The binder covers a surface of the target, a DUF504 domain-containing protein, made up of a stretch of helix and the neighbouring strands and loops. The binder itself is a 90-residue minibinder with three helices. All structures and effects described here come from computational prediction and may differ from what the real proteins do.

Target sequence: METKFELIEKELIENLYFPTEQVLEELKDRTQLKAELERAQVLGNVEHAKIKIYFEDAVSKKVVDTTVWGVTDQEIILKKGVTIPIHRIYKIV

Starting binder sequence: SEEDLRRLERLIEEFRRLVERFARAVREGRREEARRLREELERLDEEKEEAFERVAGQTVRFAHSNRPEIAAERLKVMLEIAKRELRKIQ

Predicted complex (target, then binder):
């Protein structure tokens, strides 16, 4: 049931509404995700590498393919300044 | 060259600091400041990419020549830059 992530262009993400519920229930998984996001920020800033970010807004599961500009305690900042709250992210690839 | 690597380091550090300012402006609802910072970040990101490609192109040329040890040295420097930036995030 989690195999359908719909591709979205990063420019459309600012129009999305994100619920407050965490999509990853286990603290272990959230901690691992945070470490992976911080590494992705370094790759994006040094090598400009794109990654796939799998997340869910209020409507559906989505994937965006872009670079990570920054990671704060609550959100990631993507190329062009688009943000996604970390509690809505399932994984990155 | 060492100068190219130092410039890349400075651009990466400046970019990171500006991203933090941008994130704060967005969180605090300062829309015009966030807009100006985003535009500056886009320009700085292009400068970083150009600087990276210059360093990366030099690394590839050394790897394809008889000087693979120089390519390995440059890769190590790029990895150290990445490690230092990771520590600043944590």
């Amino acid at each position: 049931m989690e195999t359908k992530f719909e591709l979205i262009e990063k420019e459309l993400i600012e129009n999305l509404y994100f619920p407050t519920e965490q999509v990853l229930e286990e603290l272990k998984d959230r901690t691992q995700l945070k470490a992976e996001l911080e590494r992705a920020q370094v790759l994006g800033n040094v090598e400009h590498a794109k990654i796939k970010i799998y997340f869910e807004d209020a409507v559906s599961k989505k994937v965006v393919d872009t670079t990570v500009w920054g990671v704060t305690d609550q959100e990631i900042i993507l190329k062009k300044g688009v943000t996604i709250p970390i509690h809505r992210i399932y994984k990155i690839v | 060259s060492e100068e190219d690597l130092r410039r890349l380091e400075r651009l990466i550090e400046e970019f990171r600091r500006l991203v933090e300012r941008f994130a704060r402006a967005v969180r605090e609802g300062r829309r015009e400041e966030a807009r100006r910072l985003r535009e500056e970040l886009e320009r700085l990101d292009e400068e970083k990419e150009e600087a990276f490609e210059r360093v990366a192109g030099q690394t590839v040329r050394f790897a394809h020549s008889n000087r693979p040890e120089i390519a390995a040295e440059r890769l190590k420097v790029m990895l150290e830059i990445a490690k230092r930036e990771l520590r600043k995030i944590q």

At the outset, binder helices 1 and 2 lie against target Trp69 and reach the region from Asn45 to His48, while helix 3 rests on target Glu38, Gln41 and Val42. Each candidate is a mutant of the incumbent, the best binder up to that point.

With the starting design as the baseline, F22Y+E42D raises predicted affinity for the target. In helix 1, Tyr22 keeps the phenylalanine's packing against target Ile77 and Gly81, and its hydroxyl allows a hydrogen bond to the Gly81 backbone. In helix 2, the shorter Asp42 only grazes target Trp69 and Lys80, whereas the glutamate lay against Trp69. The new bond is a plausible source of the gain, although neither mutation is tested alone. Both are carried forward.

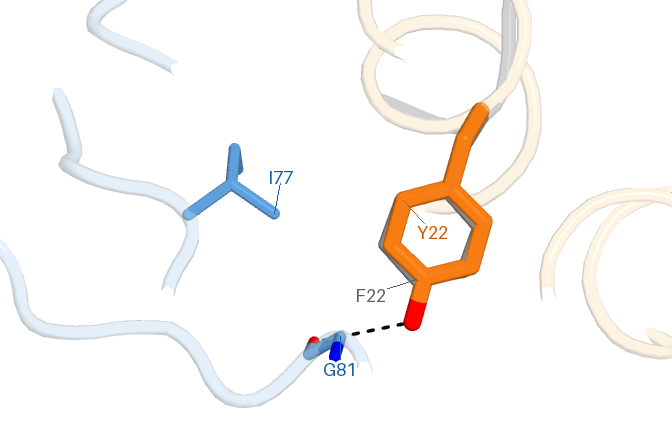
F22Y beside target Ile77 and Gly81, with the old side chain in gray, the new one in orange and target residues in blue. Dashes in these pictures mark polar contacts in a single prediction; the text follows the consensus of the predictions, so the two can differ.

The R27D+L41I variant's modelled engagement with the target fades sharply. Arg27 in binder helix 1 hydrogen-bonds to target Thr72 and forms salt bridges with Asp73 and Glu75. Aspartate forfeits these and places a negative charge near Glu75. Ile41 in binder helix 2 still contacts target Trp69, so the charge reversal is the likelier cause.

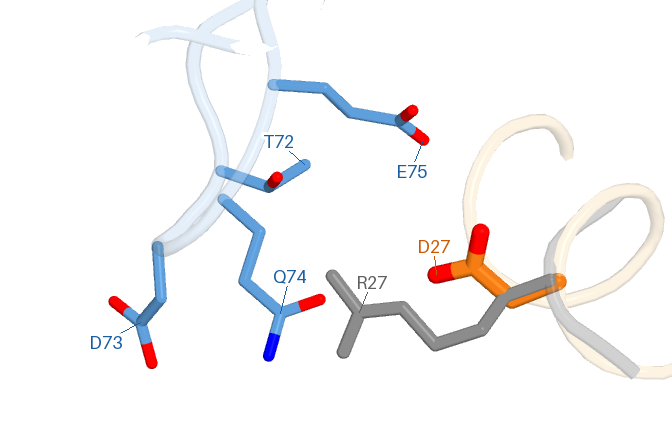
R27D with target Thr72, Asp73, Gln74 and Glu75.

Introduced into the incumbent, V19Y+R38I+I81M produces a large loss in predicted binding. The binder adopts a different pose, in which position 19 in helix 1 no longer holds target Trp69 and Ile77, and position 38 in helix 2 leaves target Lys80. Met81 in binder helix 3 meets target Ile77, whereas the isoleucine brushed Val46. Tyrosine may be too bulky for the valine's site, but the three effects cannot be separated.

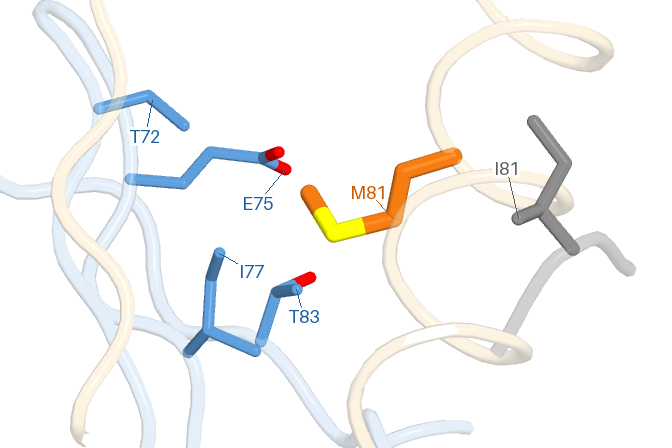
I81M near target Thr72, Glu75, Ile77 and Thr83, with the old binder laid onto the new pose.

The binder with T59I is predicted to outbind the incumbent. Neither threonine nor isoleucine at this helix 2 position makes lasting contact with the target. Elsewhere, binder Lys48 gains a hydrogen bond to the backbone of target Asn45, and binder Arg27 loses its salt bridge to target Glu75. These contacts do not clearly explain the gain. T59I joins the incumbent.

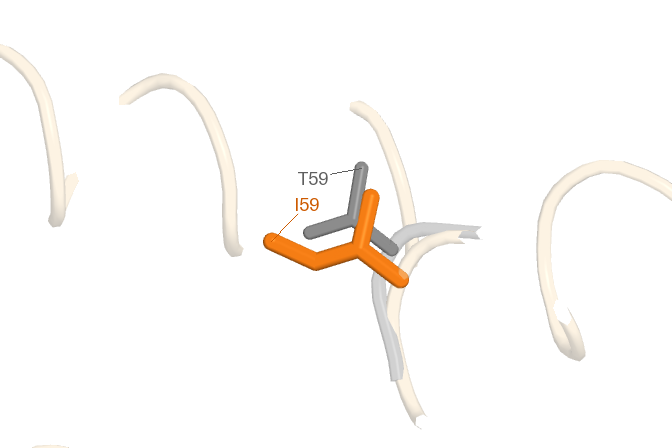
T59I, with no target residue close enough to be drawn.

Predicted binding with K83E holds. This helix 3 position has no stable contact with the target as either lysine or glutamate, which probably explains why the charge reversal is tolerated. The incumbent is unchanged.

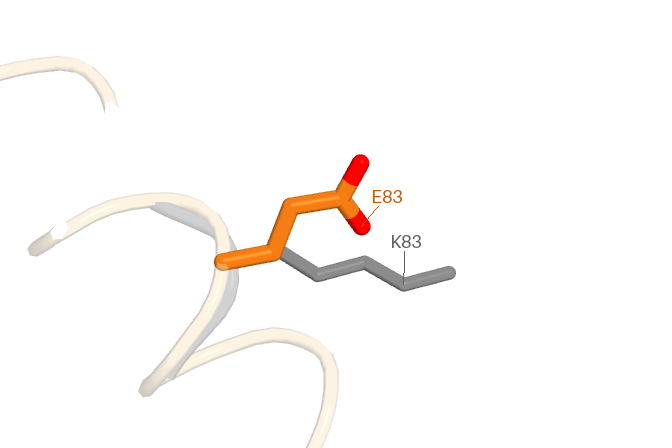
K83E, with no target residue within drawing range.

Relative to the incumbent, D42Y keeps predicted affinity near baseline. The tyrosine ring in helix 2 lies against target Trp69 and Lys80, which aspartate only skims. Added contact here brings no evident benefit, and the binder retains Asp42.

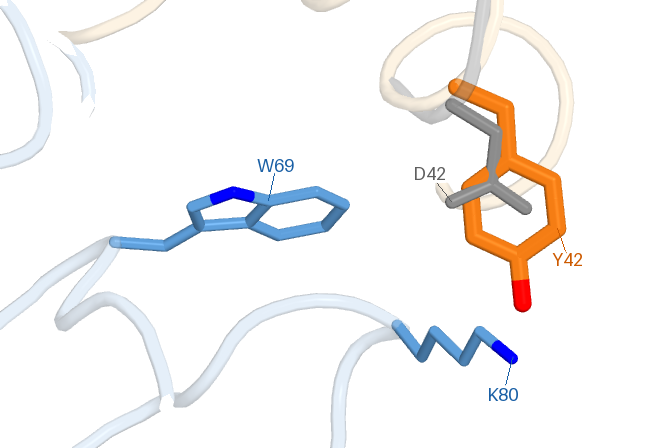
D42Y with target Trp69 and Lys80.

The F62L+M78L+K83E variant's engagement with the target likely intensifies, according to the model. Positions 62 in helix 2 and 83 in helix 3 stay out of steady contact, and Leu78 in helix 3 gives up the methionine's faint touch on target Val46. Interface contacts do not account for the result. Since K83E alone is neutral, the leucines may be responsible, perhaps through packing within the binder. All three mutations are carried forward.

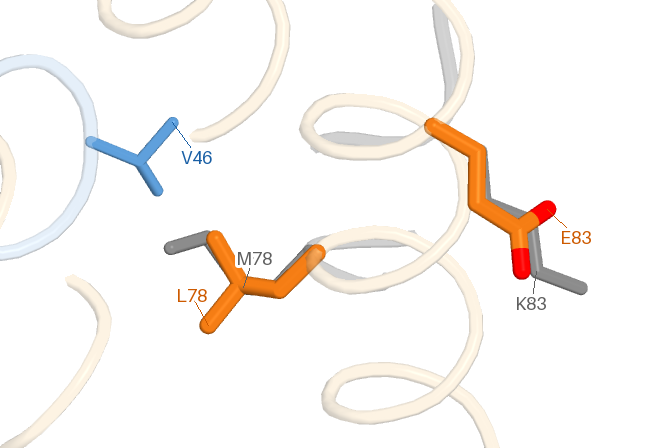
M78L and K83E, shown with target Val46.

In the incumbent, F15D+E49V+F52L produces a severe loss in computed binding. The model can no longer place the binder reliably. Previously, Phe15 in binder helix 1 covered target Asn45 and Trp69. In helix 2, Glu49 packed and hydrogen-bonded with target His48, and Phe52 covered target Val46 and Glu47. Removing both rings and putting a charge beside the tryptophan probably undermines the nonpolar centre of the interface.

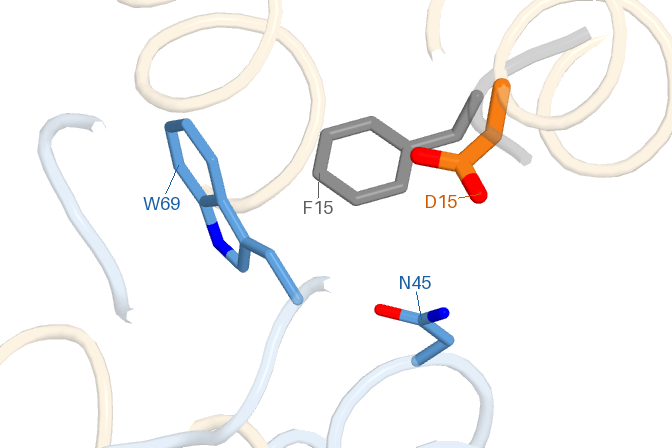
F15D with target Asn45 and Trp69, the variant laid onto the earlier design's pose.

The binder with D45M+K48I is expected to underperform the incumbent by a wide margin. Again, no dependable binding mode emerges. In the incumbent's helix 2, Asp45 and Lys48 both hydrogen-bond to target His48. Asp45 also lies against target Trp69, and Lys48 bonds to the backbone of target Asn45. Nonpolar side chains cannot reproduce this polar network, which may be what positions the helix.

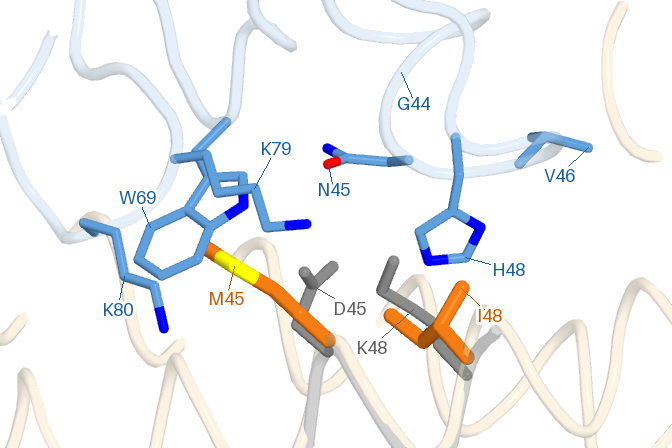
D45M and K48I near target Asn45, His48, Trp69 and Lys79, the variant laid onto the earlier design's pose.

Modelled binding with K48Y+I89T worsens greatly. Binder Tyr48 contacts target Val46 and His48 and bonds to the Val46 backbone, but the lysine's hydrogen bonds disappear. Binder Glu49 also parts from target His48, and binder Phe15 from target Asn45. In helix 3, the smaller Thr89 keeps target Glu38 but loses Gln41. The new aromatic contacts appear to be a poor exchange for these losses.

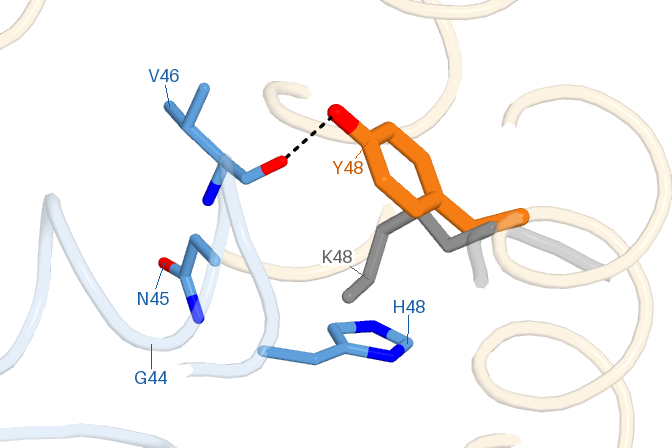
K48Y with target Gly44, Asn45, Val46 and His48.

Against the incumbent, F15Y+D42Q+D45A lowers predicted affinity steeply. Binder Tyr15 still covers target Asn45 and Trp69, and Gln42 only brushes target Lys80 and Gly81, but Ala45 loses the aspartate's hold on target His48 and Trp69. The pose shifts, taking binder Val19 off target Trp69 and binder Tyr22 off target Gly81. Loss of the carboxylate at 45 is a reasonable suspect, though its effect is not isolated.

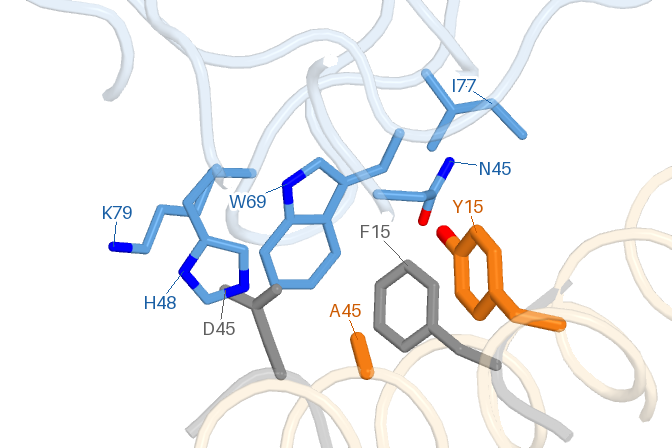
F15Y and D45A with target Asn45, His48, Trp69, Ile77 and Lys79.

The I89K variant's predicted engagement with the target fades. Ile89, near the end of binder helix 3, rests on target Glu38 and Gln41. Lysine keeps Gln41 and hydrogen-bonds to both it and the backbone of target Val71, but leaves Glu38. Compact nonpolar packing seems to be worth more here than the added polar bonds.

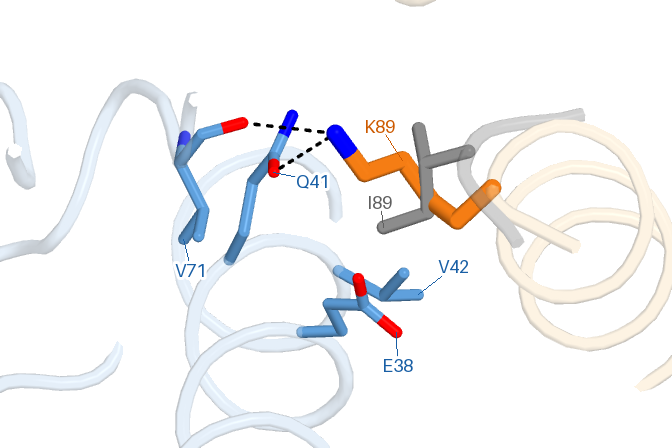
I89K with target Glu38, Gln41, Val42 and Val71.

Placed in the incumbent, L41M+L86I produces a loss in expected binding. Binder Met41 contacts target Trp69 as leucine does. In helix 3, Leu86 spans target Glu38, Arg39 and Val42, whereas isoleucine, which branches closer to the backbone, reaches only Val42. The reduced coverage may explain the loss, although L41M could contribute.

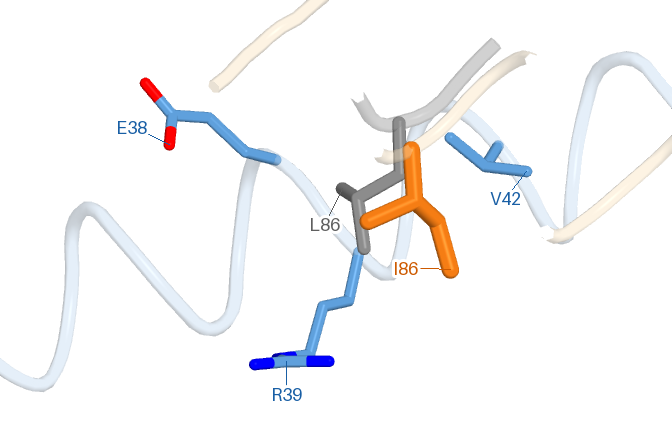
L86I with target Glu38, Arg39 and Val42.

The binder with Y22Q+R27H is predicted to fall short of the incumbent. Neither new helix 1 residue stays in contact with the target. Gln22 lacks the ring that lay on target Ile77 and Gly81. His27, shorter than arginine and mostly uncharged, gives up the bonds to target Thr72, Asp73 and Glu75. Either loss could weaken this end of the interface.

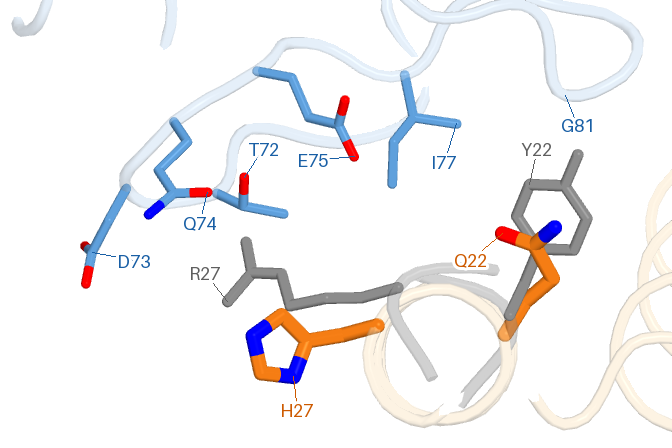
R27H and Y22Q with target Thr72 to Glu75, Ile77 and Gly81.

Computed binding with Y22F+K48V worsens. Binder Phe22 preserves the ring packing but cannot bond to target Gly81, and Val48 touches target His48 without the lysine's hydrogen bonds. Binder Arg27 loses target Thr72 and Asp73, and binder Glu49 loses its backbone hydrogen bond with target His48. A new salt bridge between binder Asp42 and target Lys80 apparently does not compensate.

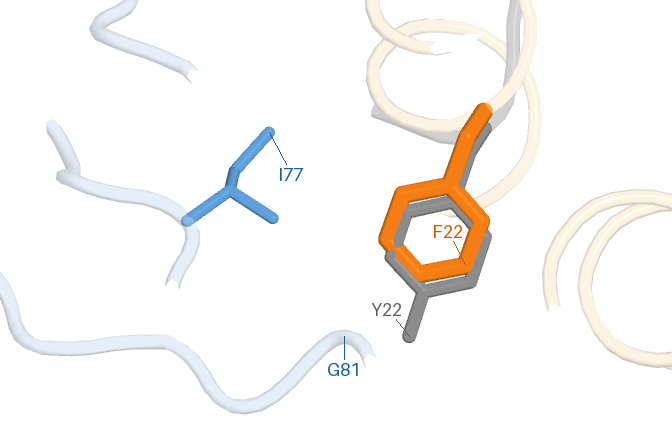
Y22F with target Ile77 and Gly81.

Taking the incumbent as the baseline, L86M leaves predicted affinity about level. Methionine covers the same target residues as leucine, namely Glu38, Arg39 and Val42, although binder Glu85 slips off Val42. A nonpolar side chain with enough reach appears to suffice. The incumbent keeps Leu86.

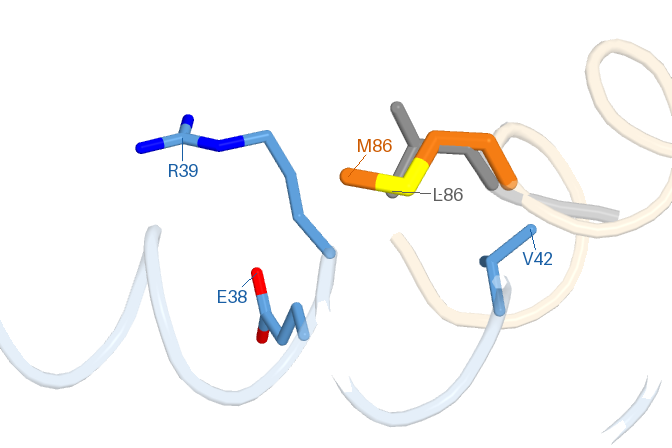
L86M with target Glu38, Arg39 and Val42.

The V19L+E20R+K48I variant's expected engagement with the target falls markedly. In helix 1, Leu19 adds target Ile77 to its contact with Trp69, while position 20 remains out of steady contact. Binder Ile48 touches target His48, but the lysine's hydrogen bonds are gone. As in the candidate carrying K48V, binder Arg27 and Glu49 lose polar contacts, suggesting that Lys48 helps to seat the wider interface.

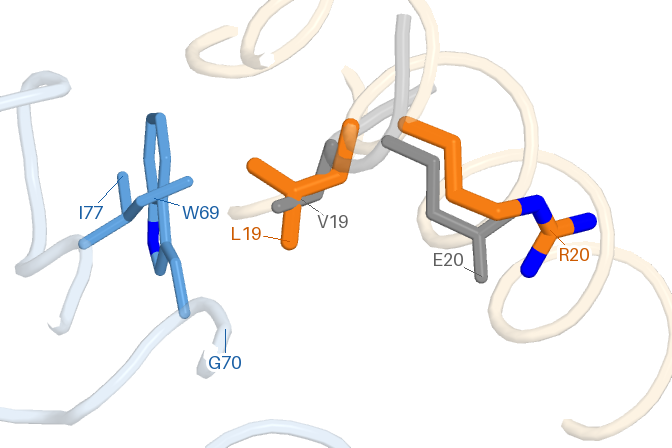
V19L and E20R with target Trp69, Gly70 and Ile77.

Introduced into the incumbent, V19L+D45M+E49Q produces a large drop in predicted binding. Binder Leu19 again reaches target Ile77, and Met45 spreads over target His48, Thr67, Trp69 and Lys79. However, neither Met45 nor Gln49 keeps the hydrogen bonding to His48, and binder Arg27 lets go of target Thr72 and Asp73. Broader packing seems unable to replace these polar contacts.

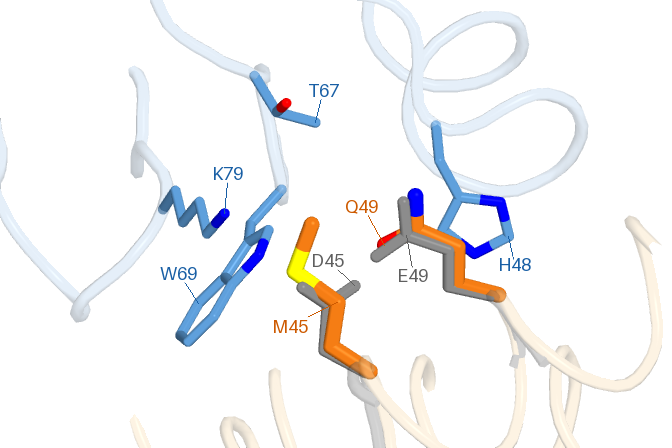
D45M and E49Q with target His48, Thr67, Trp69 and Lys79.

The best design overall carries F22Y+E42D+T59I+F62L+M78L+K83E. It is predicted to bind far better than the starting design, and its interface is modelled with confidence.

Final binder sequence: SEEDLRRLERLIEEFRRLVERYARAVREGRREEARRLREELDRLDEEKEEAFERVAGQIVRLAHSNRPEIAAERLKVLLEIAERELRKIQ

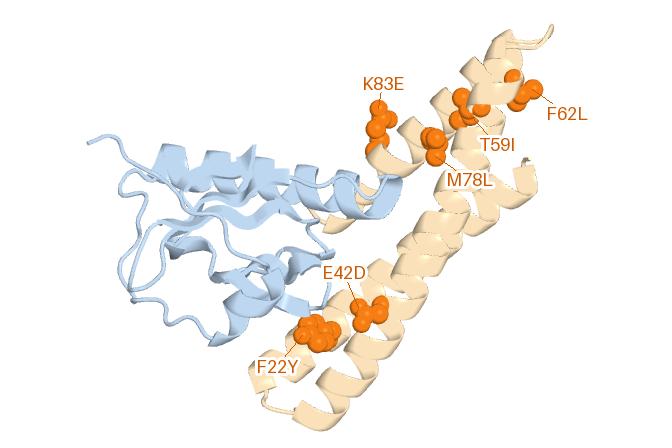
The final complex, with the target in pale blue, the binder in pale orange and side chains that differ from the start as orange spheres.

The predictions favor a binder that combines nonpolar packing with well-placed polar groups. Target Trp69 is covered by binder Phe15, Val19 and Leu41, and target Val46 by binder Ile12 and Phe52. Around target His48, the favored arrangement is the hydrogen-bonding set of binder Asp45, Lys48 and Glu49. Binder position 27 suits a long, positive arginine facing target Asp73 and Glu75, and position 22 a tyrosine that lies on target Ile77 and bonds to the Gly81 backbone. Along the target helix, the model prefers leucine or methionine at binder position 86 and isoleucine at 89. Binder positions 42 and 83 appear tolerant, and changes outside the contact surface can help for reasons the contacts do not reveal.

The model disfavors candidates that replace Asp45 or Lys48 with nonpolar or aromatic residues, put an acid at 15 or 27, enlarge Val19, or put a polar residue at 89. Most of this evidence comes from combined mutations, so the share of each remains uncertain.